# Mutational analysis of a minibinder against a Ner winged helix-turn-helix protein

Target, a Ner winged helix-turn-helix DNA-binding domain-containing protein from Rhodospirillales (possibly a single domain of it): MDEASSPRQEDETTADWHPADVLAALKKRGLTLAGLSTSNGYHSTAAGKALKRQWPALERLIAEAIGRKPAEIWPSRYRAMPNASQPEYSDDRSA

Starting minibinder, 67 residues: SRLRRKIRRAIRLFYRVLRAMRNGDREEFFDALNRFLDIMEDILEGQGLPSDFLDDYMHYMVYYFFN

The predicted pose of the binder on its target:
Amino acid sequence: MDEASSPRQEDETTADWHPADVLAALKKRGLTLAGLSTSNGYHSTAAGKALKRQWPALERLIAEAIGRKPAEIWPSRYRAMPNASQPEYSDDRSA
Amino acid sequence: SRLRRKIRRAIRLFYRVLRAMRNGDREEFFDALNRFLDIMEDILEGQGLPSDFLDDYMHYMVYYFFN
Repeated sequence: MDEASSPRQEDETTADWHPADVLAALKKRGLTLAGLSTSNGYHSTAAGKALKRQWPALERLIAEAIGRKPAEIWPSRYRAMPNASQPEYSDDRSA
Repeated sequence: SRLRRKIRRAIRLFYRVLRAMRNGDREEFFDALNRFLDIMEDILEGQGLPSDFLDDYMHYMVYYFFN
């Protein structure tokens, strides 16, 4: 019972969830990383790789399955990126 | 061959990464990049080669995307 969680503490220090905690949260809901991956059209290893490196589409799937926002699970990935400057108008560079 | 097909797919994914960087398309960048890293890992493992340098490559690509 995690009733002890008071309201959020988004003051200054939030740590990414440990991968084991993500796995435990999924297991409590009867889900696996592989099943989540394949049921959404990804290779079975994709969700597991999202635990190791940034993959926003998979992060959303995992977070949704847990009932959390991706930024709650991986604050370091959704913190303001070092956007030292605004990008130039580069959208006119077509593929 | 299977290797040749994998290499061709890797090249196509790399061009998708570059296109996403040019367009500033954050989600496409990460999707293409992760798929590229997956196929590269598969190719390297199939050749008995180390793939741990791909983590460093990922970090550099992300850094340059946001600059």

The site centred on the target loop R53–Q54–W55, flanked by Y42, K49, P56 and R60. The binder's second helix supplied most of the contacts, with further packing from its third. All structures and binding effects described here were computed, not measured. Each candidate was made from, and compared with, the best design so far, termed the reference.

## 1. Candidate D31V

According to the model, D31V likely weakened binding severely. Binder D31, in helix 2, had hydrogen-bonded to target W55. Valine cannot form that side-chain bond, which may explain why the candidate could not be placed reliably on the target.

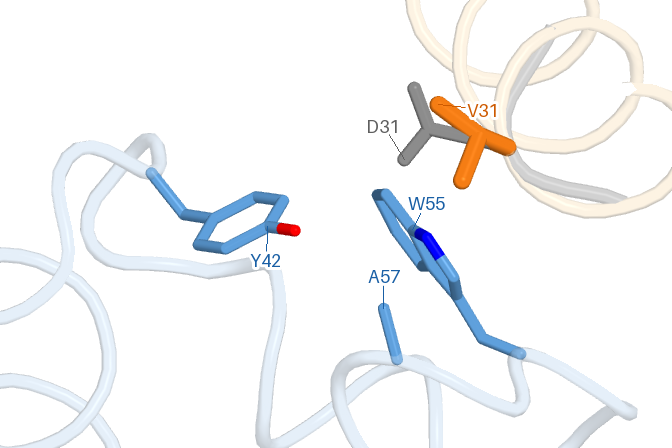
D31V laid onto the earlier pose near target Y42, W55 and A57, with the old side chain gray, the new one orange and target residues blue. The close-ups each come from a single predicted structure, whose polar contacts are dashed; the description keeps to bonds found in a majority of the models.

## 2. Candidate R22Q

For predicted binding, R22Q was neutral. Neither arginine nor glutamine at this helix 1 position touched the target consistently, so the lost charge apparently mattered little. R22 was retained.

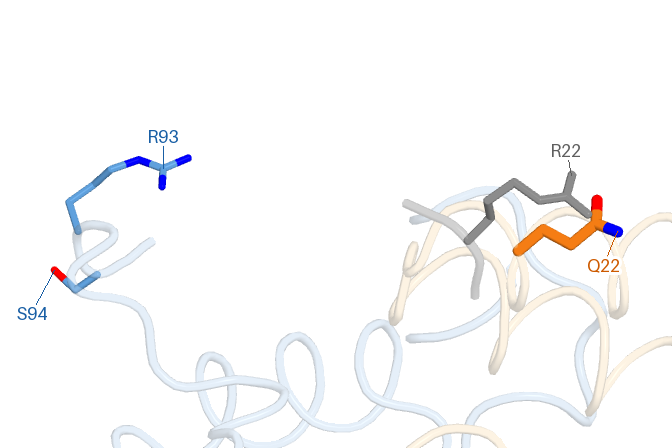
R22Q with target R93 and S94.

## 3. Candidate M58F

The predicted affinity of M58F came out ahead of the reference. In helix 3, methionine had packed against target R53, whereas phenylalanine reached Q54 as well. The pose shifted, and binder D55 gained a salt bridge to R53. A flat, rigid ring plausibly suited these long target side chains better than a flexible methionine. This candidate became the reference.

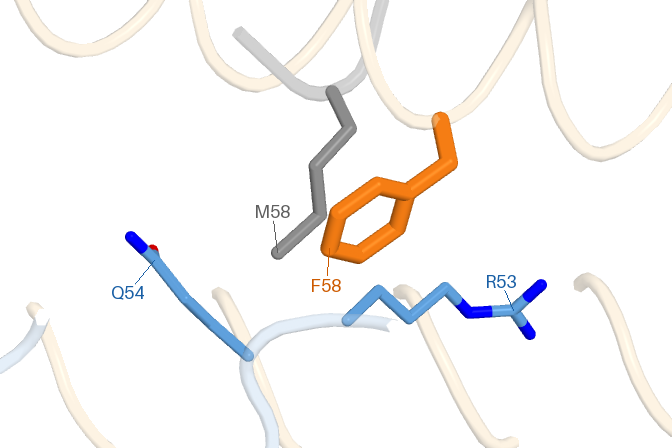
M58F with target R53 and Q54.

## 4. Candidate E27D

The binder with E27D was predicted to match the reference. The shorter acid in helix 2 lost its packing on target P56 but kept the salt bridge to R60 in a shifted pose, suggesting that charge mattered more than length. E27 stayed.

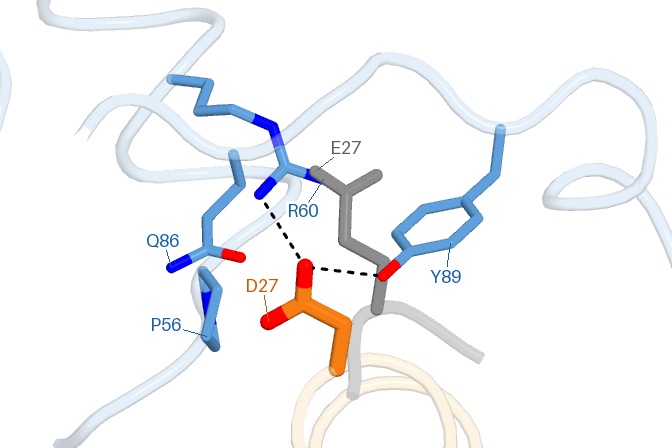
E27D with target P56, R60, Q86 and Y89.

## 5. Candidate R26H/E27R

The model indicated that R26H with E27R likely diminished binding. In helix 2, R26 had only grazed target P56 and R77; after the binder moved, H26 rested on M81. R27 gave up the P56 contact and R60 salt bridge and paired with target E88 instead. Charge reversal near R60 was a plausible cause, although the mutations were not separated.

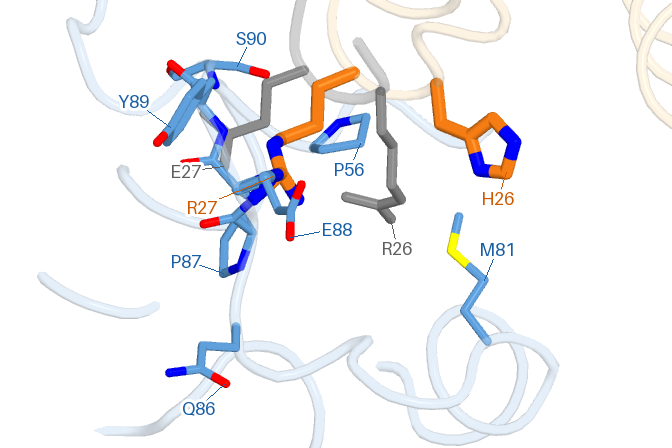
R26H and E27R with target P56, M81 and E88.

## 6. Candidate D38A

In terms of computed binding, D38A made little difference. D38, in helix 2, had packed against target K49 and W55 and formed a salt bridge with K49, while alanine merely brushed K49. The ion pair thus appeared dispensable, perhaps because binder E41 could also pair with that lysine. The reference stood.

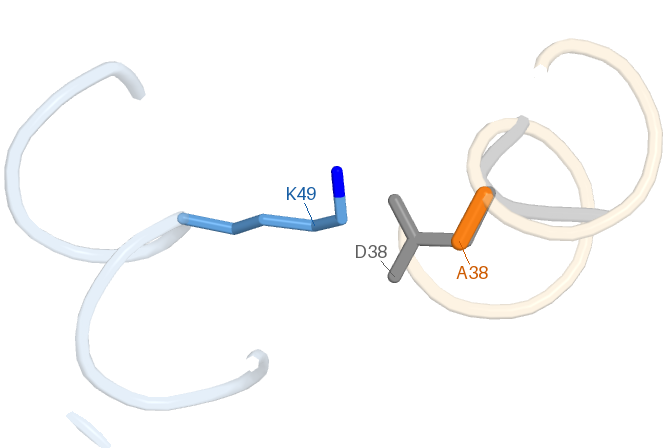
D38A with target K49, the old binder laid onto the new pose.

## 7. Candidate F30I

In modelled affinity, F30I fell behind the reference. The helix 2 phenylalanine had lain against target Q54 and P56, which isoleucine scarcely reached. Though nonpolar, the β-branched side chain seemed to fit this surface poorly, and a new hydrogen bond from binder D38 to target T45 did not compensate.

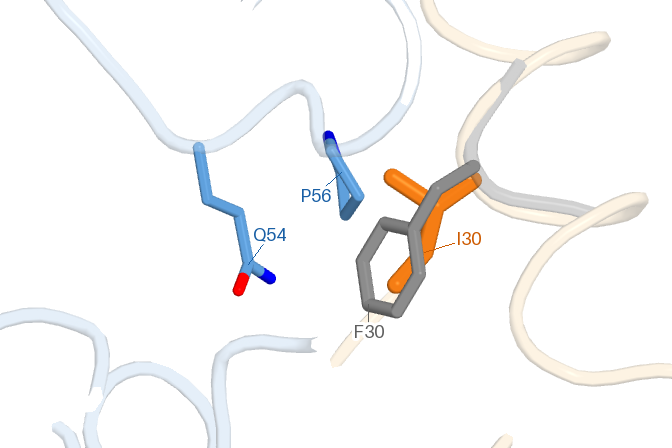
F30I with target Q54 and P56, the old binder laid onto the new pose.

## 8. Candidate F30Q

The F30Q binder was predicted to underperform the reference by a wide margin. In a shifted pose, glutamine packed on target P56 and hydrogen-bonded to Q54, and binder D38 again bonded to T45. These polar contacts were apparently a poor exchange for the nonpolar face of phenylalanine.

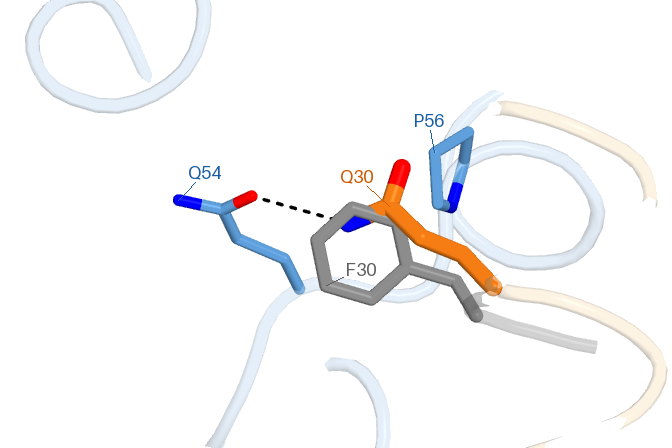
F30Q with target Q54 and P56.

## 9. Candidate F30H

By the model's account, F30H likely reduced binding sharply. The pose changed, yet histidine packed on target Q54 and P56 as phenylalanine had, so the contacts alone did not explain the loss. Its smaller, polar ring may have been costlier to bury.

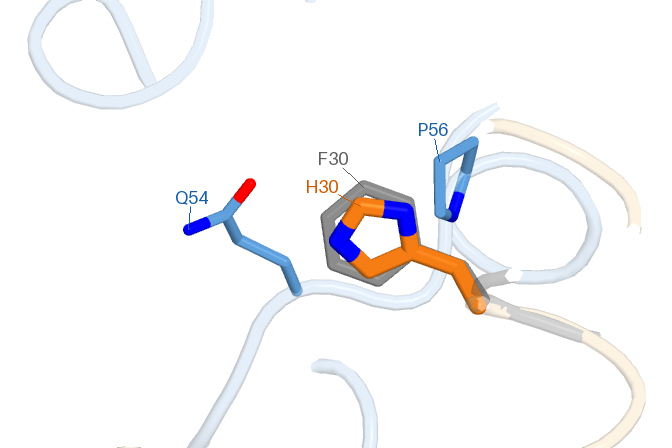
F30H with target Q54 and P56.

## 10. Candidate D38S

The predicted effect of D38S on binding was neutral. Serine lost the salt bridge to target K49 and, with the binder repositioned, made only glancing contact with H43, K49 and W55. As with alanine, the charge seemed unnecessary. The reference was unchanged.

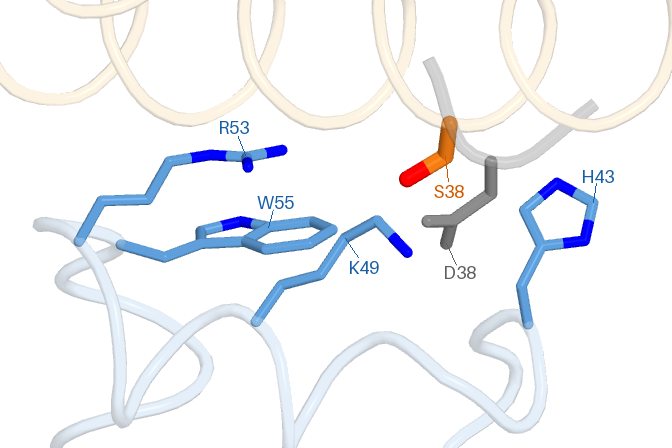
D38S with target H43, K49, R53 and W55.

## 11. Candidate F30Y/F58L

The computed affinity of F30Y/F58L came out far behind the reference. The two phenylalanines had covered target Q54 and P56 (F30) and R53 and Q54 (F58), and the double mutant had no dependable pose. The added hydroxyl at 30, the lost ring at 58, or both could have been responsible.

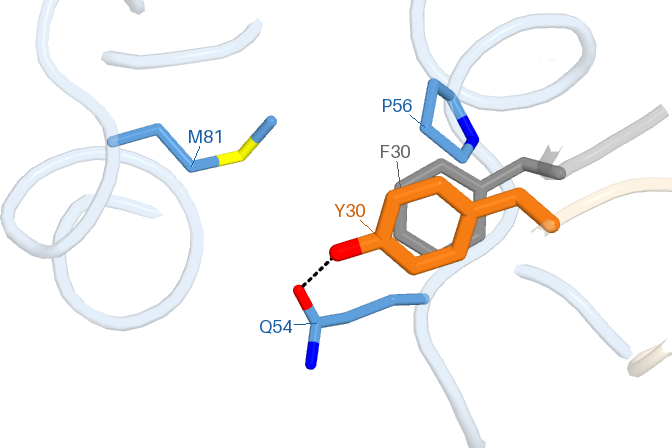
F30Y, from the double mutant, with target Q54, P56 and M81.

## 12. Candidate F58Y

The binder carrying F58Y was modelled as level with the reference. Tyrosine kept the packing on target R53 and replaced that on Q54 with a hydrogen bond to its backbone. Either ring appeared to serve, and F58 was kept.

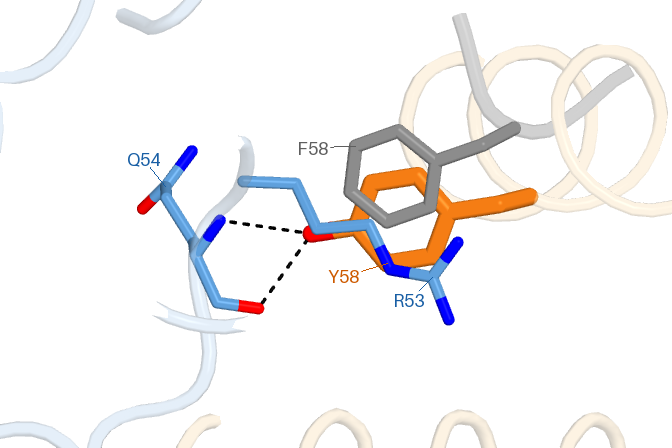
F58Y with target R53 and Q54.

## 13. Candidate E27P

The model suggested that E27P likely impaired binding. Packing on target P56 and the R60 salt bridge both disappeared, and the displaced binder's proline only skimmed E88. Losing the acid was a probable cause, consistent with the aspartate and arginine candidates, although proline may also have perturbed the helix.

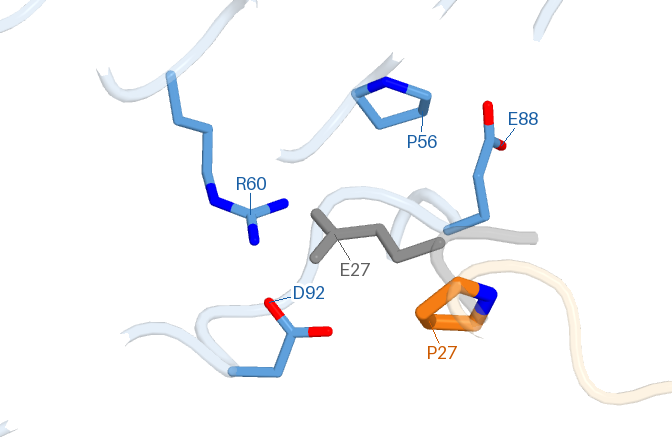
E27P with target P56, R60, E88 and D92.

## 14. Candidate F30N

For predicted binding, F30N was strongly detrimental, and no trustworthy pose emerged. Short and polar, asparagine presumably could not reproduce the packing of phenylalanine on target Q54 and P56, in line with glutamine and histidine.

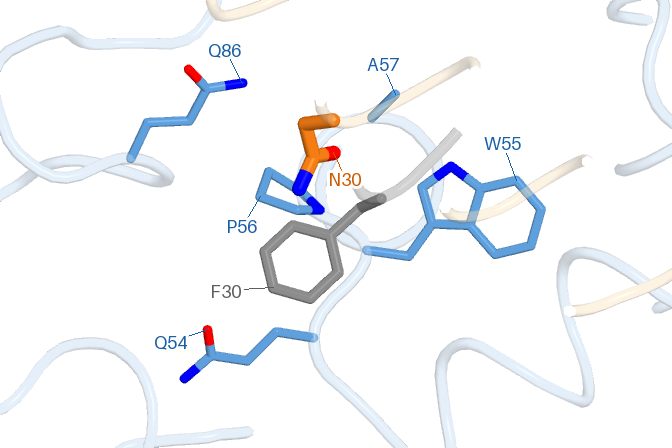
F30N with target Q54, W55, P56 and A57.

## 15. Candidate N34M

Set against the reference, the predicted affinity of N34M was far lower. N34, in helix 2, had hydrogen-bonded to target R53 and the Q54 backbone while packing on W55. Methionine is longer and lacks the amide for these bonds, a likely reason that its binding mode was unresolved.

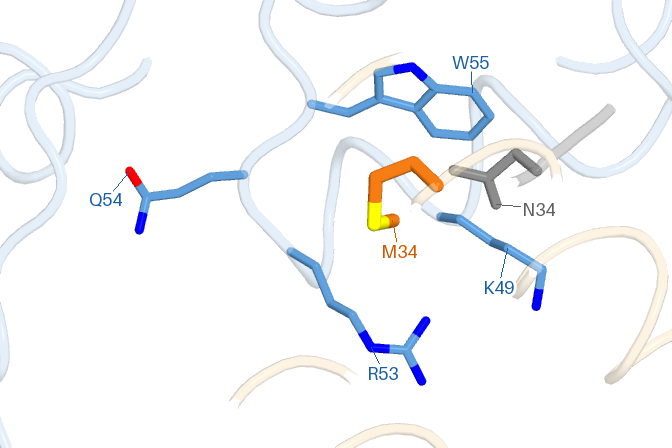
N34M with target K49, R53, Q54 and W55.

## 16. Candidate R35Q

The binder with R35Q was predicted to outbind the reference. In helix 2, arginine had packed on target Y42, whereas glutamine contacted both Y42 and W55. The pose adjusted, bringing binder D31 against Y42 too. A shorter, uncharged side chain may have let the helix settle closer to these rings on an otherwise basic surface. This candidate became the reference.

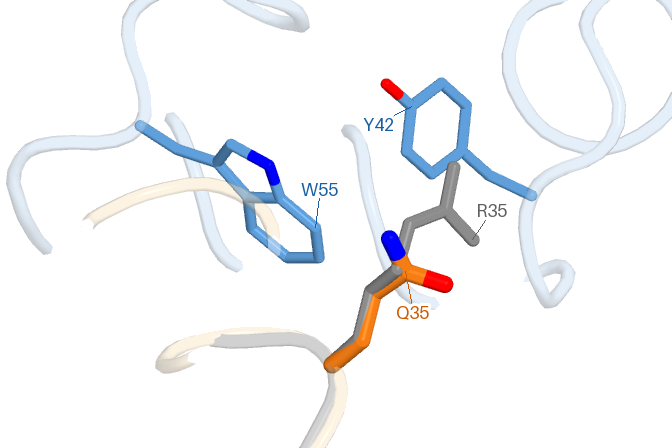
R35Q with target Y42 and W55, the old binder laid onto the new pose.

## 17. Candidate R26K/F30L

According to the model, R26K with F30L likely left binding unchanged. Lysine lost the faint contacts of R26 with target Q54 and P56, and leucine packed on P56 but no longer on Q54. Nonpolar packing on P56 may therefore have sufficed without a ring, although leucine was tested only in this pair and after R35Q. Neither mutation was carried forward.

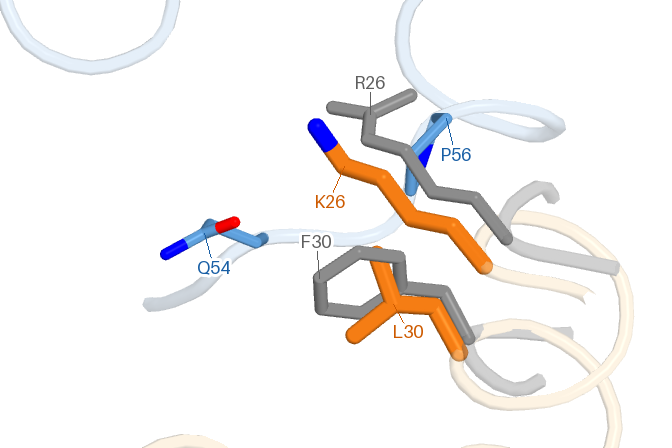
R26K and F30L with target Q54 and P56.

## 18. Candidate D31I

D31I was predicted to be highly unfavorable for binding. In this reference, D31 hydrogen-bonded to target Y42 and W55 and packed on Y42. Like valine, isoleucine yielded no credible pose, suggesting that these aromatic residues needed a hydrogen-bond acceptor here rather than a branched hydrocarbon.

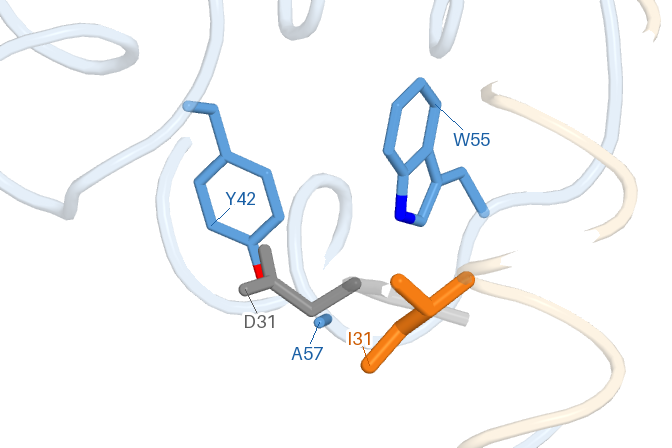
D31I with target Y42, W55 and A57.

## 19. Candidate D38Y/S51A

The modelled affinity of D38Y/S51A came out ahead of the reference. D38 had formed salt bridges with target K49 and R53, whereas tyrosine packed against H43. Position 51, in a binder loop, had no persistent target contact before or after. Ring packing could have outweighed a charge that already seemed dispensable, but an indirect effect of S51A could not be excluded. Both mutations were kept.

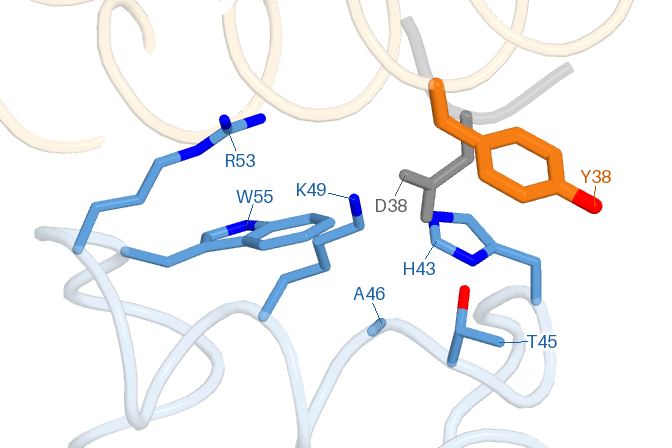
D38Y with target H43, K49, R53 and W55.

## Final design and requirements of the site

Candidate 19 was the best overall, combining R35Q, D38Y, S51A and M58F. Its predicted binding was far better than that of the starting design, and its interface was modelled with confidence.

Final sequence: SRLRRKIRRAIRLFYRVLRAMRNGDREEFFDALNQFLYIMEDILEGQGLPADFLDDYFHYMVYYFFN

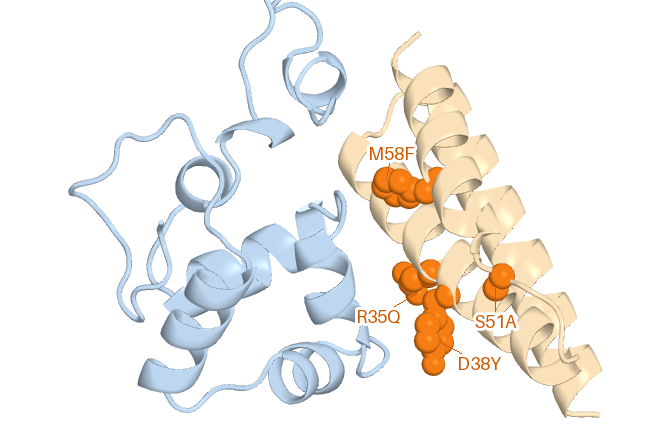
The final complex, with the target pale blue, the binder pale orange and side chains differing from the start as orange spheres.

The predictions favored a helix 2 that combined precise hydrogen bonds with nonpolar packing. Its core comprised D31, bonding to target Y42 and W55; N34, bonding to R53 and the Q54 backbone; and F30, covering Q54 and P56, with leucine a possible substitute. Around these, they favored an acid at 27 facing R60, glutamine over arginine at 35, and phenylalanine or tyrosine at 58 against R53. Position 38 tolerated small residues, while tyrosine against H43 scored best in combination with S51A. Binder E41 and D55 paired with target K49 and R53, and F66 packed on Y89 and S90, but these positions were not varied.

The predictions argued against branched hydrophobic residues at 31, methionine at 34, polar residues or isoleucine at 30, and proline or, less certainly, arginine at 27.